A proline sits partway along a loop near the N terminus of a HIT family protein from Bacteria candidate phyla. That loop and its neighbors form the site for the nanobody (VHH) followed here.

Target sequence: MASIFSRIIAGEIPSYKIYEDELVYAFLDIHPLTPGHTLLIPKIEEPYFANLPQNYASALMLTAQKLAQALDRATGCKRTQLMIAGRDVPHTHLHLIPSNSMHDLRKEETLNLTPEEMKEIQSQILSFL

Starting nanobody: QVQLQESGGGLVQAGGSLRLSCAASGSISKDSVMGWYRQAPGKEREFVATIRGDGLASYADSVKGRFTISRDNAKNTVYLQMNSLKPEDTAVYYCAVIDLYYLKLDDNYEYWGQGTQVTVSS

The two are predicted to dock like this:
Amino acid sequence: MASIFSRIIAGEIPSYKIYEDELVYAFLDIHPLTPGHTLLIPKIEEPYFANLPQNYASALMLTAQKLAQALDRATGCKRTQLMIAGRDVPHTHLHLIPSNSMHDLRKEETLNLTPEEMKEIQSQILSFL
Amino acid sequence: QVQLQESGGGLVQAGGSLRLSCAASGSISKDSVMGWYRQAPGKEREFVATIRGDGLASYADSVKGRFTISRDNAKNTVYLQMNSLKPEDTAVYYCAVIDLYYLKLDDNYEYWGQGTQVTVSS
């Protein structure tokens, strides 16, 4: 069975889509550490970033640069921080976390945003892409 | 543990409508996805429609515009309104719950119902 992220890419599982091209897909984390917390994933089921084909790894980083600029503008944060840490889904995923301090990456609690807050954040991000 | 019970299937003429229901027992997170899949004889199970607790829905291209998914979070129940039914919609329809929050905590993040038969005659 395909990974949960591949099913999101296919449109089977709904997401707040931020960006998509031939190699990558980005969507809002539904348990965000900060408003606008985004997941960016390759369109290949490779669990470990270091094993990605070079074209996917390049697309991830170039897309992350573009998304971080949009996230900074949409959220007003000092800068968007990036992290690849999770091993729980066997599909590489890059966190983009709009942040004002290193504490934002270390939070133990996620936010509970309403659907309207999520749609508003999505719309703001899309307007800067 | 989540148990799912589908209802509302049956025989219907082409062009007709049916409404499927699926109630989930047990605890499901607010981040769970509820949805419908179908399997015709000799074919693989295919996605039909899904909906999150916040109302965000997705549809297979083959049913978009004809089927509407909805969810009553208080009753842990998902509904599929199927309009303009075609013989090609004939299948066993399965209810599913996918717990997006607990993917990393438990390999058993998907739950499936027993299925309900939908038959569309020409």

All structures and outcomes here are computed, with binding judged from models of the complex and nothing measured. Numbering runs sequentially along each chain, without an antibody scheme.

At the start, the nanobody's CDR2 lies along target residues G11 to Y16, including that proline, P14. Its framework meets R7 and E12, CDR1 reaches I30 and H31, and CDR3 spans I4, R7 and V89. Each mutant is made from the incumbent, the best design so far, and compared with it. Edited positions always belong to the binder.

## Mutant 1: position 110

What does E to R at position 110, in CDR3, do?

Prediction: The mutant scores level with the incumbent, which stays. E110 forms a salt bridge with target R7. Arginine puts a like charge beside R7 but pairs with target E12, so the effects may cancel. Binder Y37 also loses its hydrogen bond to R7.

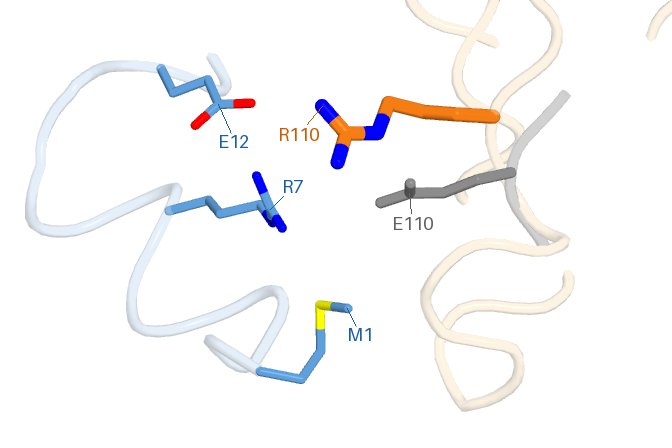
E to R at position 110 near target M1, R7 and E12, with the old side chain gray, the new one orange and target residues blue. The close-ups each come from a single predicted structure, whose polar contacts are dashed; only those that persist from model to model count as bonds in the text.

## Mutant 2: position 52

How does R to K at position 52, in CDR2, fare?

Prediction: It scores below the incumbent and is dropped. R52 rests against target P14 and hydrogen-bonds to its backbone. Lysine gives no reliable model of the complex, suggesting that positive charge alone cannot stand in for arginine's flat guanidinium group.

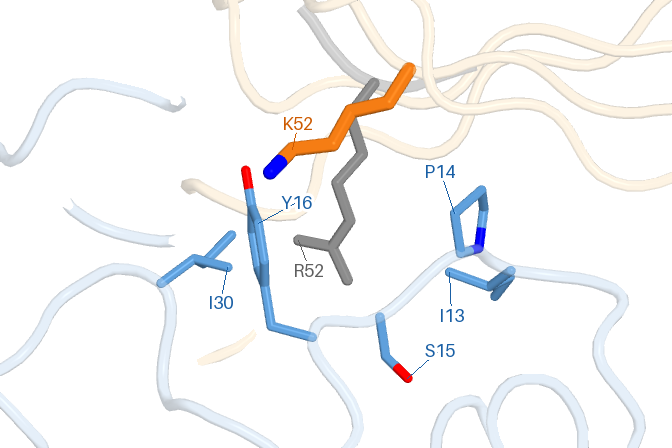
R to K at position 52, with target I13 to Y16 and I30.

## Mutant 3: position 33

What follows from V to I at position 33, in CDR1?

Prediction: Stability is essentially unchanged, and valine stays. V33 only grazes target I13 and P14. The longer isoleucine settles against I13, a sensible hydrophobic match that brings no clear gain.

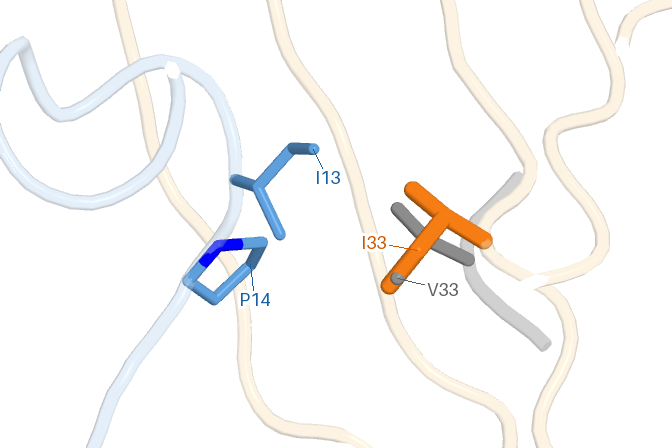
V to I at position 33, with target I13 and P14.

## Mutant 4: positions 103 and 110

What about L to R at position 103 with E to D at position 110, both in CDR3?

Prediction: The pair stabilizes the complex and makes a new incumbent. R103 gives up leucine's contacts with target I4 and V89 and only brushes H31, D88 and T110, while binder Y102 takes up V89. The shorter D110 keeps the salt bridge to R7. Neither edit can be credited alone.

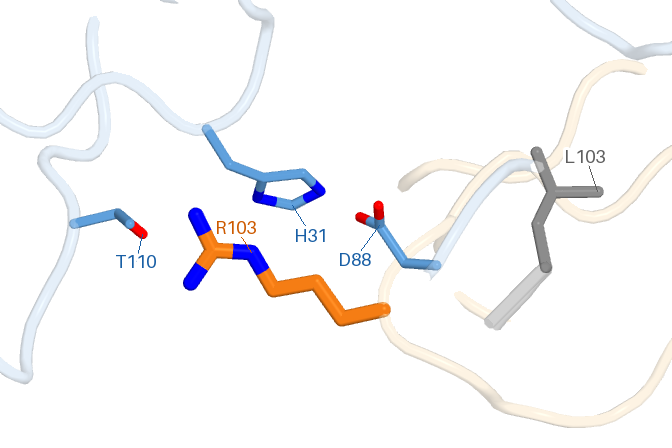
L to R at position 103, the old binder overlaid on the new pose, with target H31, D88 and T110.

## Mutant 5: positions 98 and 104

How does CDR3 take I to V at position 98 plus K to L at position 104?

Prediction: This mutant falls far below the incumbent and is discarded. I98 lies against target R7 and I13, and K104 skims D88. The mutant has no dependable placement, so reduced hydrophobic contact and lost charge are both possible causes.

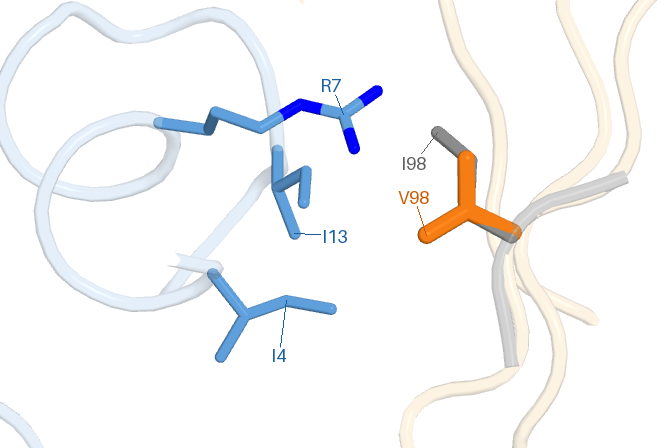
I to V at position 98, with target I4, R7 and I13.

## Mutant 6: position 108

Does N to P at position 108, in CDR3, matter?

Prediction: It leaves the complex about as stable, and asparagine remains. Neither residue makes a lasting target contact here, and the loop seems to tolerate proline's rigidity.

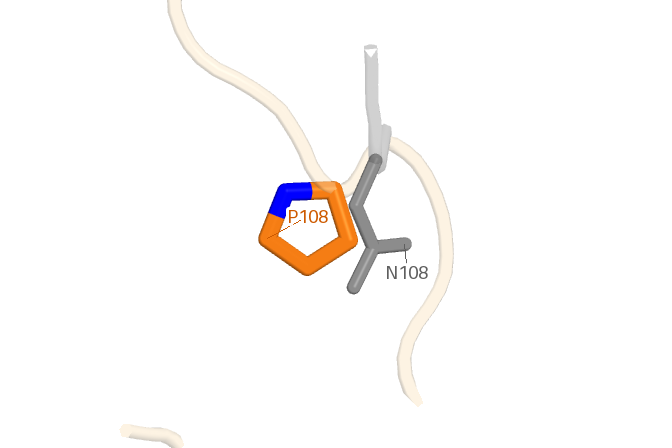
N to P at position 108, with no target residue close enough to draw.

## Mutant 7: positions 31 and 50

What comes of D to V at position 31, in CDR1, and T to V at position 50, in CDR2?

Prediction: Together they destabilize the complex and are not kept. V31 meets target I30 but cannot make aspartate's hydrogen bond to H31. V50 still touches P14 but lacks the hydroxyl that bonds to the E12 backbone. Nearby contacts also rearrange, though the lost hydrogen bonds are a plausible cost.

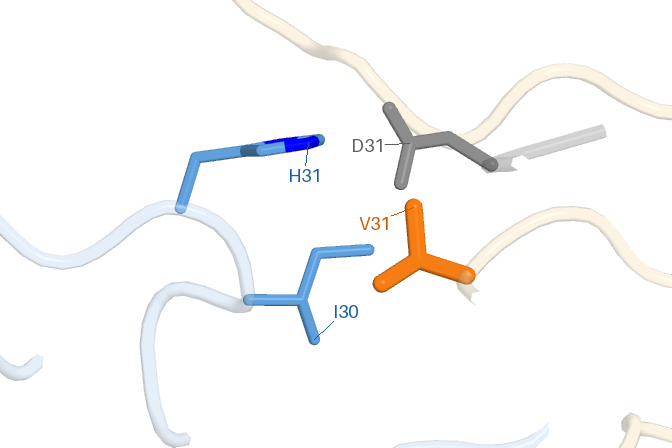
D to V at position 31, with target I30 and H31.

## Mutant 8: position 101

What is the effect of Y to G at position 101, in CDR3?

Prediction: The mutant scores above the incumbent and replaces it. Neither the incumbent's tyrosine nor the glycine holds a steady target contact. Elsewhere, binder R52 regains its hydrogen bond to the P14 backbone and Y102 leaves V89. The benefit looks indirect, perhaps because a more flexible CDR3 lets the nanobody seat differently.

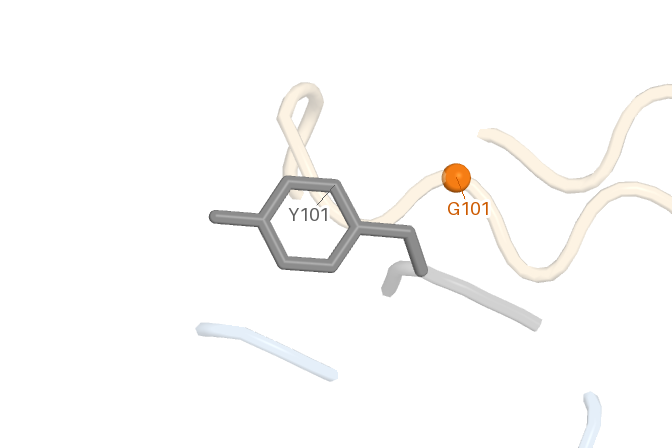
Y to G at position 101, the old binder overlaid on the new pose, with no target residue close enough to draw.

## Mutant 9: positions 31 and 52

Where do D to Y at position 31 and R to H at position 52 leave the design?

Prediction: They leave it roughly even, so the incumbent holds. Y31 trades the hydrogen bond to target H31 for contact with I30 and H31. H52 keeps I30 but lets go of P14, while binder K30 gains a hydrogen bond to target N112. The CDR1 gains may offset the losses.

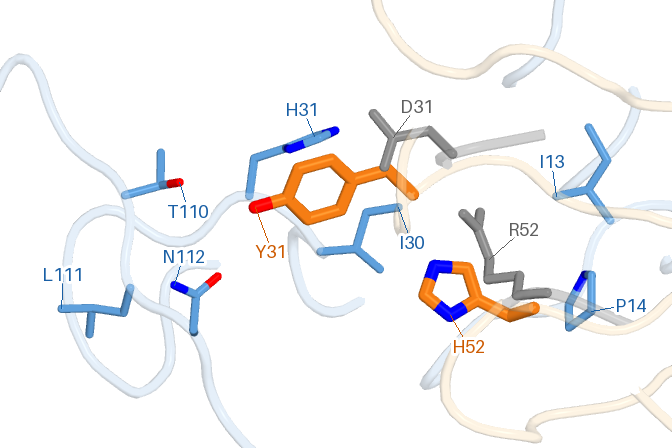
D to Y at position 31 and R to H at position 52, with target residues including P14, I30, H31 and N112.

## Mutant 10: positions 50 and 108

What happens with T to K at position 50 and N to I at position 108?

Prediction: The complex is strongly destabilized, and both edits are dropped. T50 bonds to the target's E12 backbone and touches P14, while N108 hovers near M1 to I4. No trustworthy pose emerges. A long lysine may not fit threonine's space, but the edits cannot be separated.

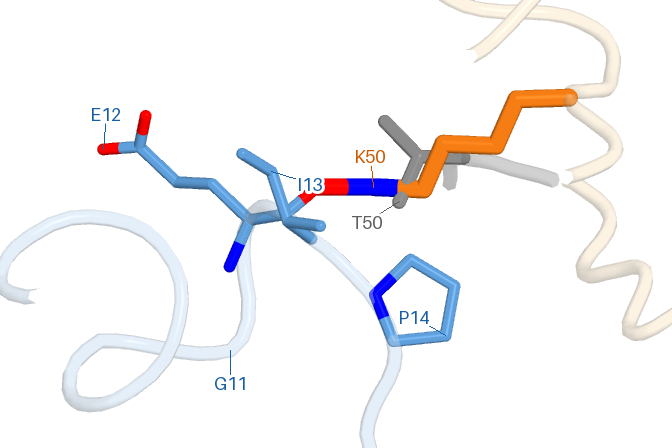
T to K at position 50, with target G11 to P14.

## Mutant 11: position 110

How does D to G at position 110 compare?

Prediction: Glycine scores below the incumbent, so aspartate stays. The salt bridge to target R7 disappears and nothing replaces it. Since arginine here found a partner in E12, the position seems to benefit from a charge that can pair with the target.

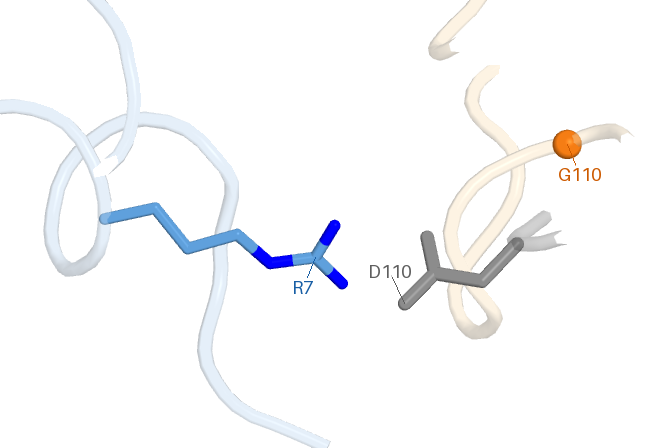
D to G at position 110, with target R7.

## Mutant 12: position 33

And V to E at position 33?

Prediction: It sharply destabilizes the complex and is set aside. Valine sits lightly by target I13 and P14, while glutamate yields no convincing arrangement. Given that isoleucine is tolerated, the likely problem is burying a charge against nonpolar residues.

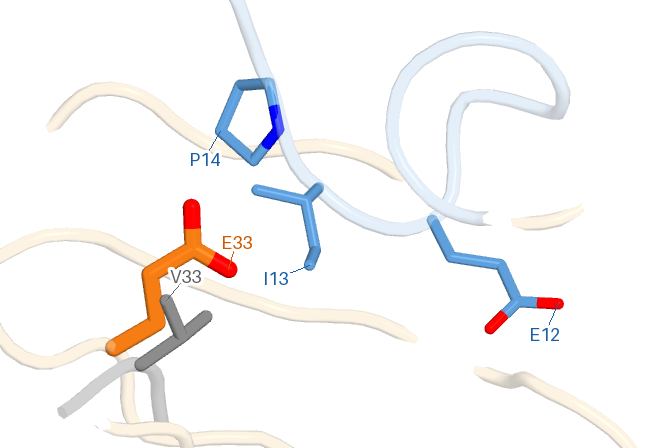
V to E at position 33, with target E12, I13 and P14.

## Mutant 13: position 105

What does L to Y at position 105, in CDR3, change?

Prediction: The two designs score about alike, and the incumbent remains. L105 leans on target D88, and tyrosine finds no stable contact. A leucine against an acidic residue probably contributes little.

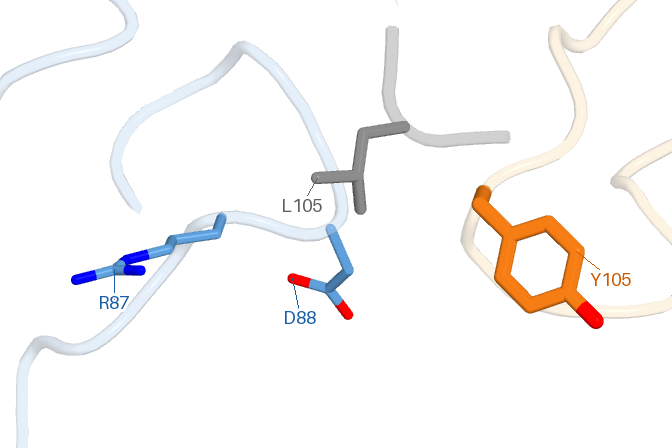
L to Y at position 105, with target R87 and D88.

## Mutant 14: positions 56 and 105

How do L to S at position 56, in CDR2, and L to H at position 105 perform?

Prediction: The mutant scores below the incumbent and is not carried forward. L56 covers target P14, S15 and Y16, whereas serine hardly reaches P14. The pose shifts, binder S58 loses P14, and H105 leaves D88. Tyrosine at 105 loses D88 without penalty, which makes position 56 the likelier cause.

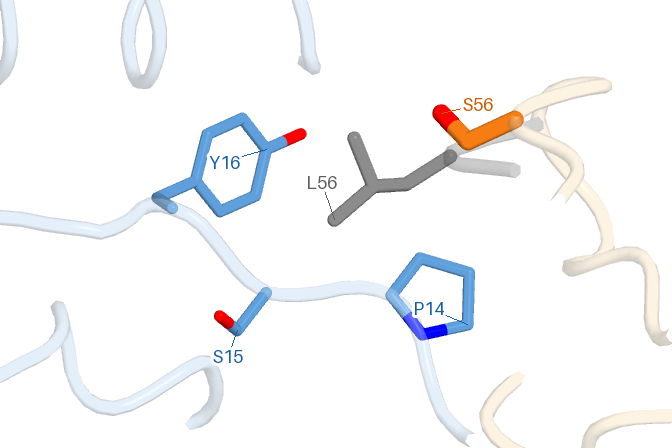
L to S at position 56, with target P14, S15 and Y16.

## Mutant 15: positions 105 and 106

What results from L to G at position 105 and D to L at position 106, in CDR3?

Prediction: The pair greatly stabilizes the complex, and this becomes the incumbent. G105 gives up target D88, and position 106 swaps a glancing contact with P90 for one with M1. Next door, the unedited D107 now nestles against target S3 and I4 and hydrogen-bonds to the I4 backbone. Together, the edits seem to reshape the loop to bring it there.

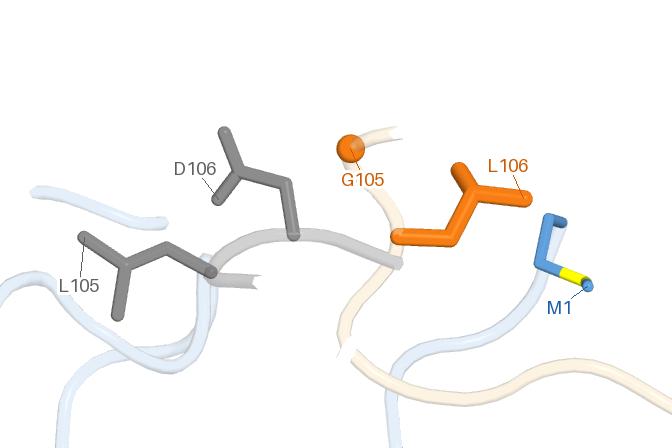
L to G at position 105 and D to L at position 106, the old binder overlaid on the new pose, with target M1.

## Mutant 16: positions 52 and 107

What about R to Y at position 52 with D to Y at position 107, in CDR3?

Prediction: This lands far below the incumbent, which stays. Y52 keeps contact with target P14 and I30 but loses the backbone hydrogen bond. Y107 touches M1, abandoning aspartate's contacts with S3, I4 and P90 and its bond to I4. Either loss could contribute.

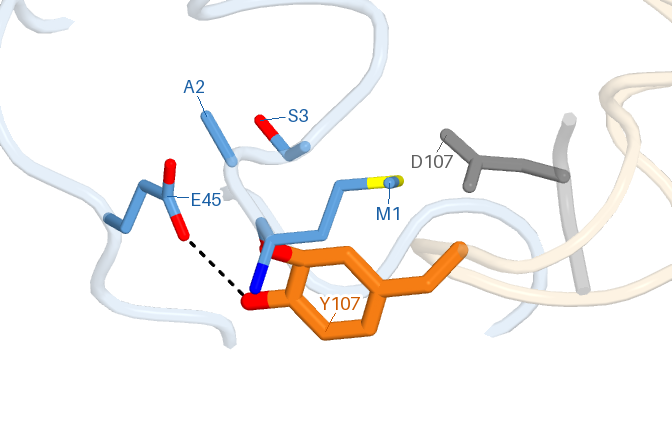
D to Y at position 107, the old binder overlaid on the new pose, with target M1, A2, S3 and E45.

## Mutant 17: position 107

What does D to E at position 107 do?

Prediction: The edit severely destabilizes the complex and is dropped. Glutamate holds none of aspartate's contacts with target S3, I4 and P90, and binder N108 loses its hydrogen bond to R7. The charge is the same, so the fit appears to depend on aspartate's short reach.

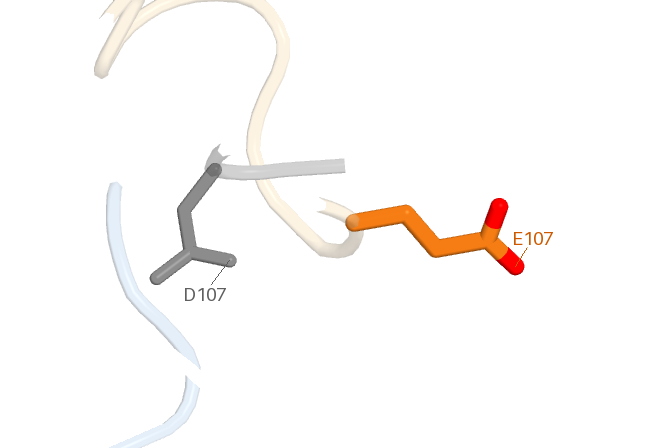
D to E at position 107, the old binder overlaid on the new pose, with no target residue close enough to draw.

## What this target wants

The best design is mutant 15, with a confidently modelled interface and a complex predicted to be far more stable than at the start. Its edits all lie in CDR3: Y to G at position 101, L to R at 103, L to G at 105, D to L at 106 and E to D at 110.

Final sequence: QVQLQESGGGLVQAGGSLRLSCAASGSISKDSVMGWYRQAPGKEREFVATIRGDGLASYADSVKGRFTISRDNAKNTVYLQMNSLKPEDTAVYYCAVIDLGYRKGLDNYDYWGQGTQVTVSS

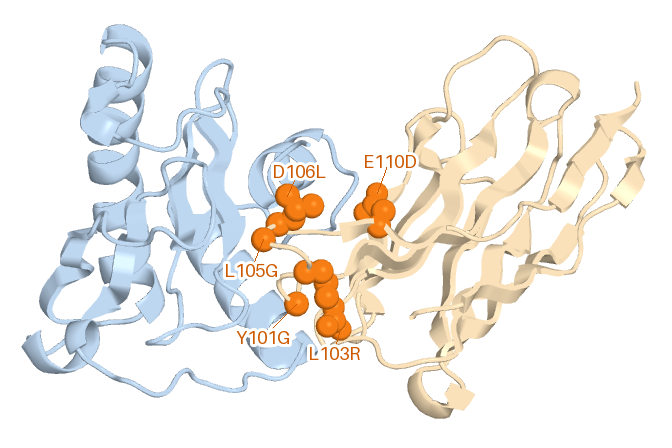
The final complex, with the target pale blue, the binder pale orange and side chains that differ from the start as orange spheres.

Along target G11 to Y16, the predictions favor backbone hydrogen bonds from binder T50, R52 and S58, with nonpolar cover from L56 and valine or isoleucine at 33. Framework Y37 and F47 meet target E12, and D54 bonds to Y16, though those three go untested.

At the target's N terminus, the predictions favor a short aspartate at binder 107 for the I4 backbone and an acid at 110 for R7, supported by N108 and the hydrophobic I98 and L100. Glycines at 101 and 105 may help CDR3 settle into place.

They argue against glutamate at 33 or 107, lysine at 52 and glycine at 110. Replacing T50 or shrinking L56 or I98 also looks risky, although that evidence comes only from paired edits.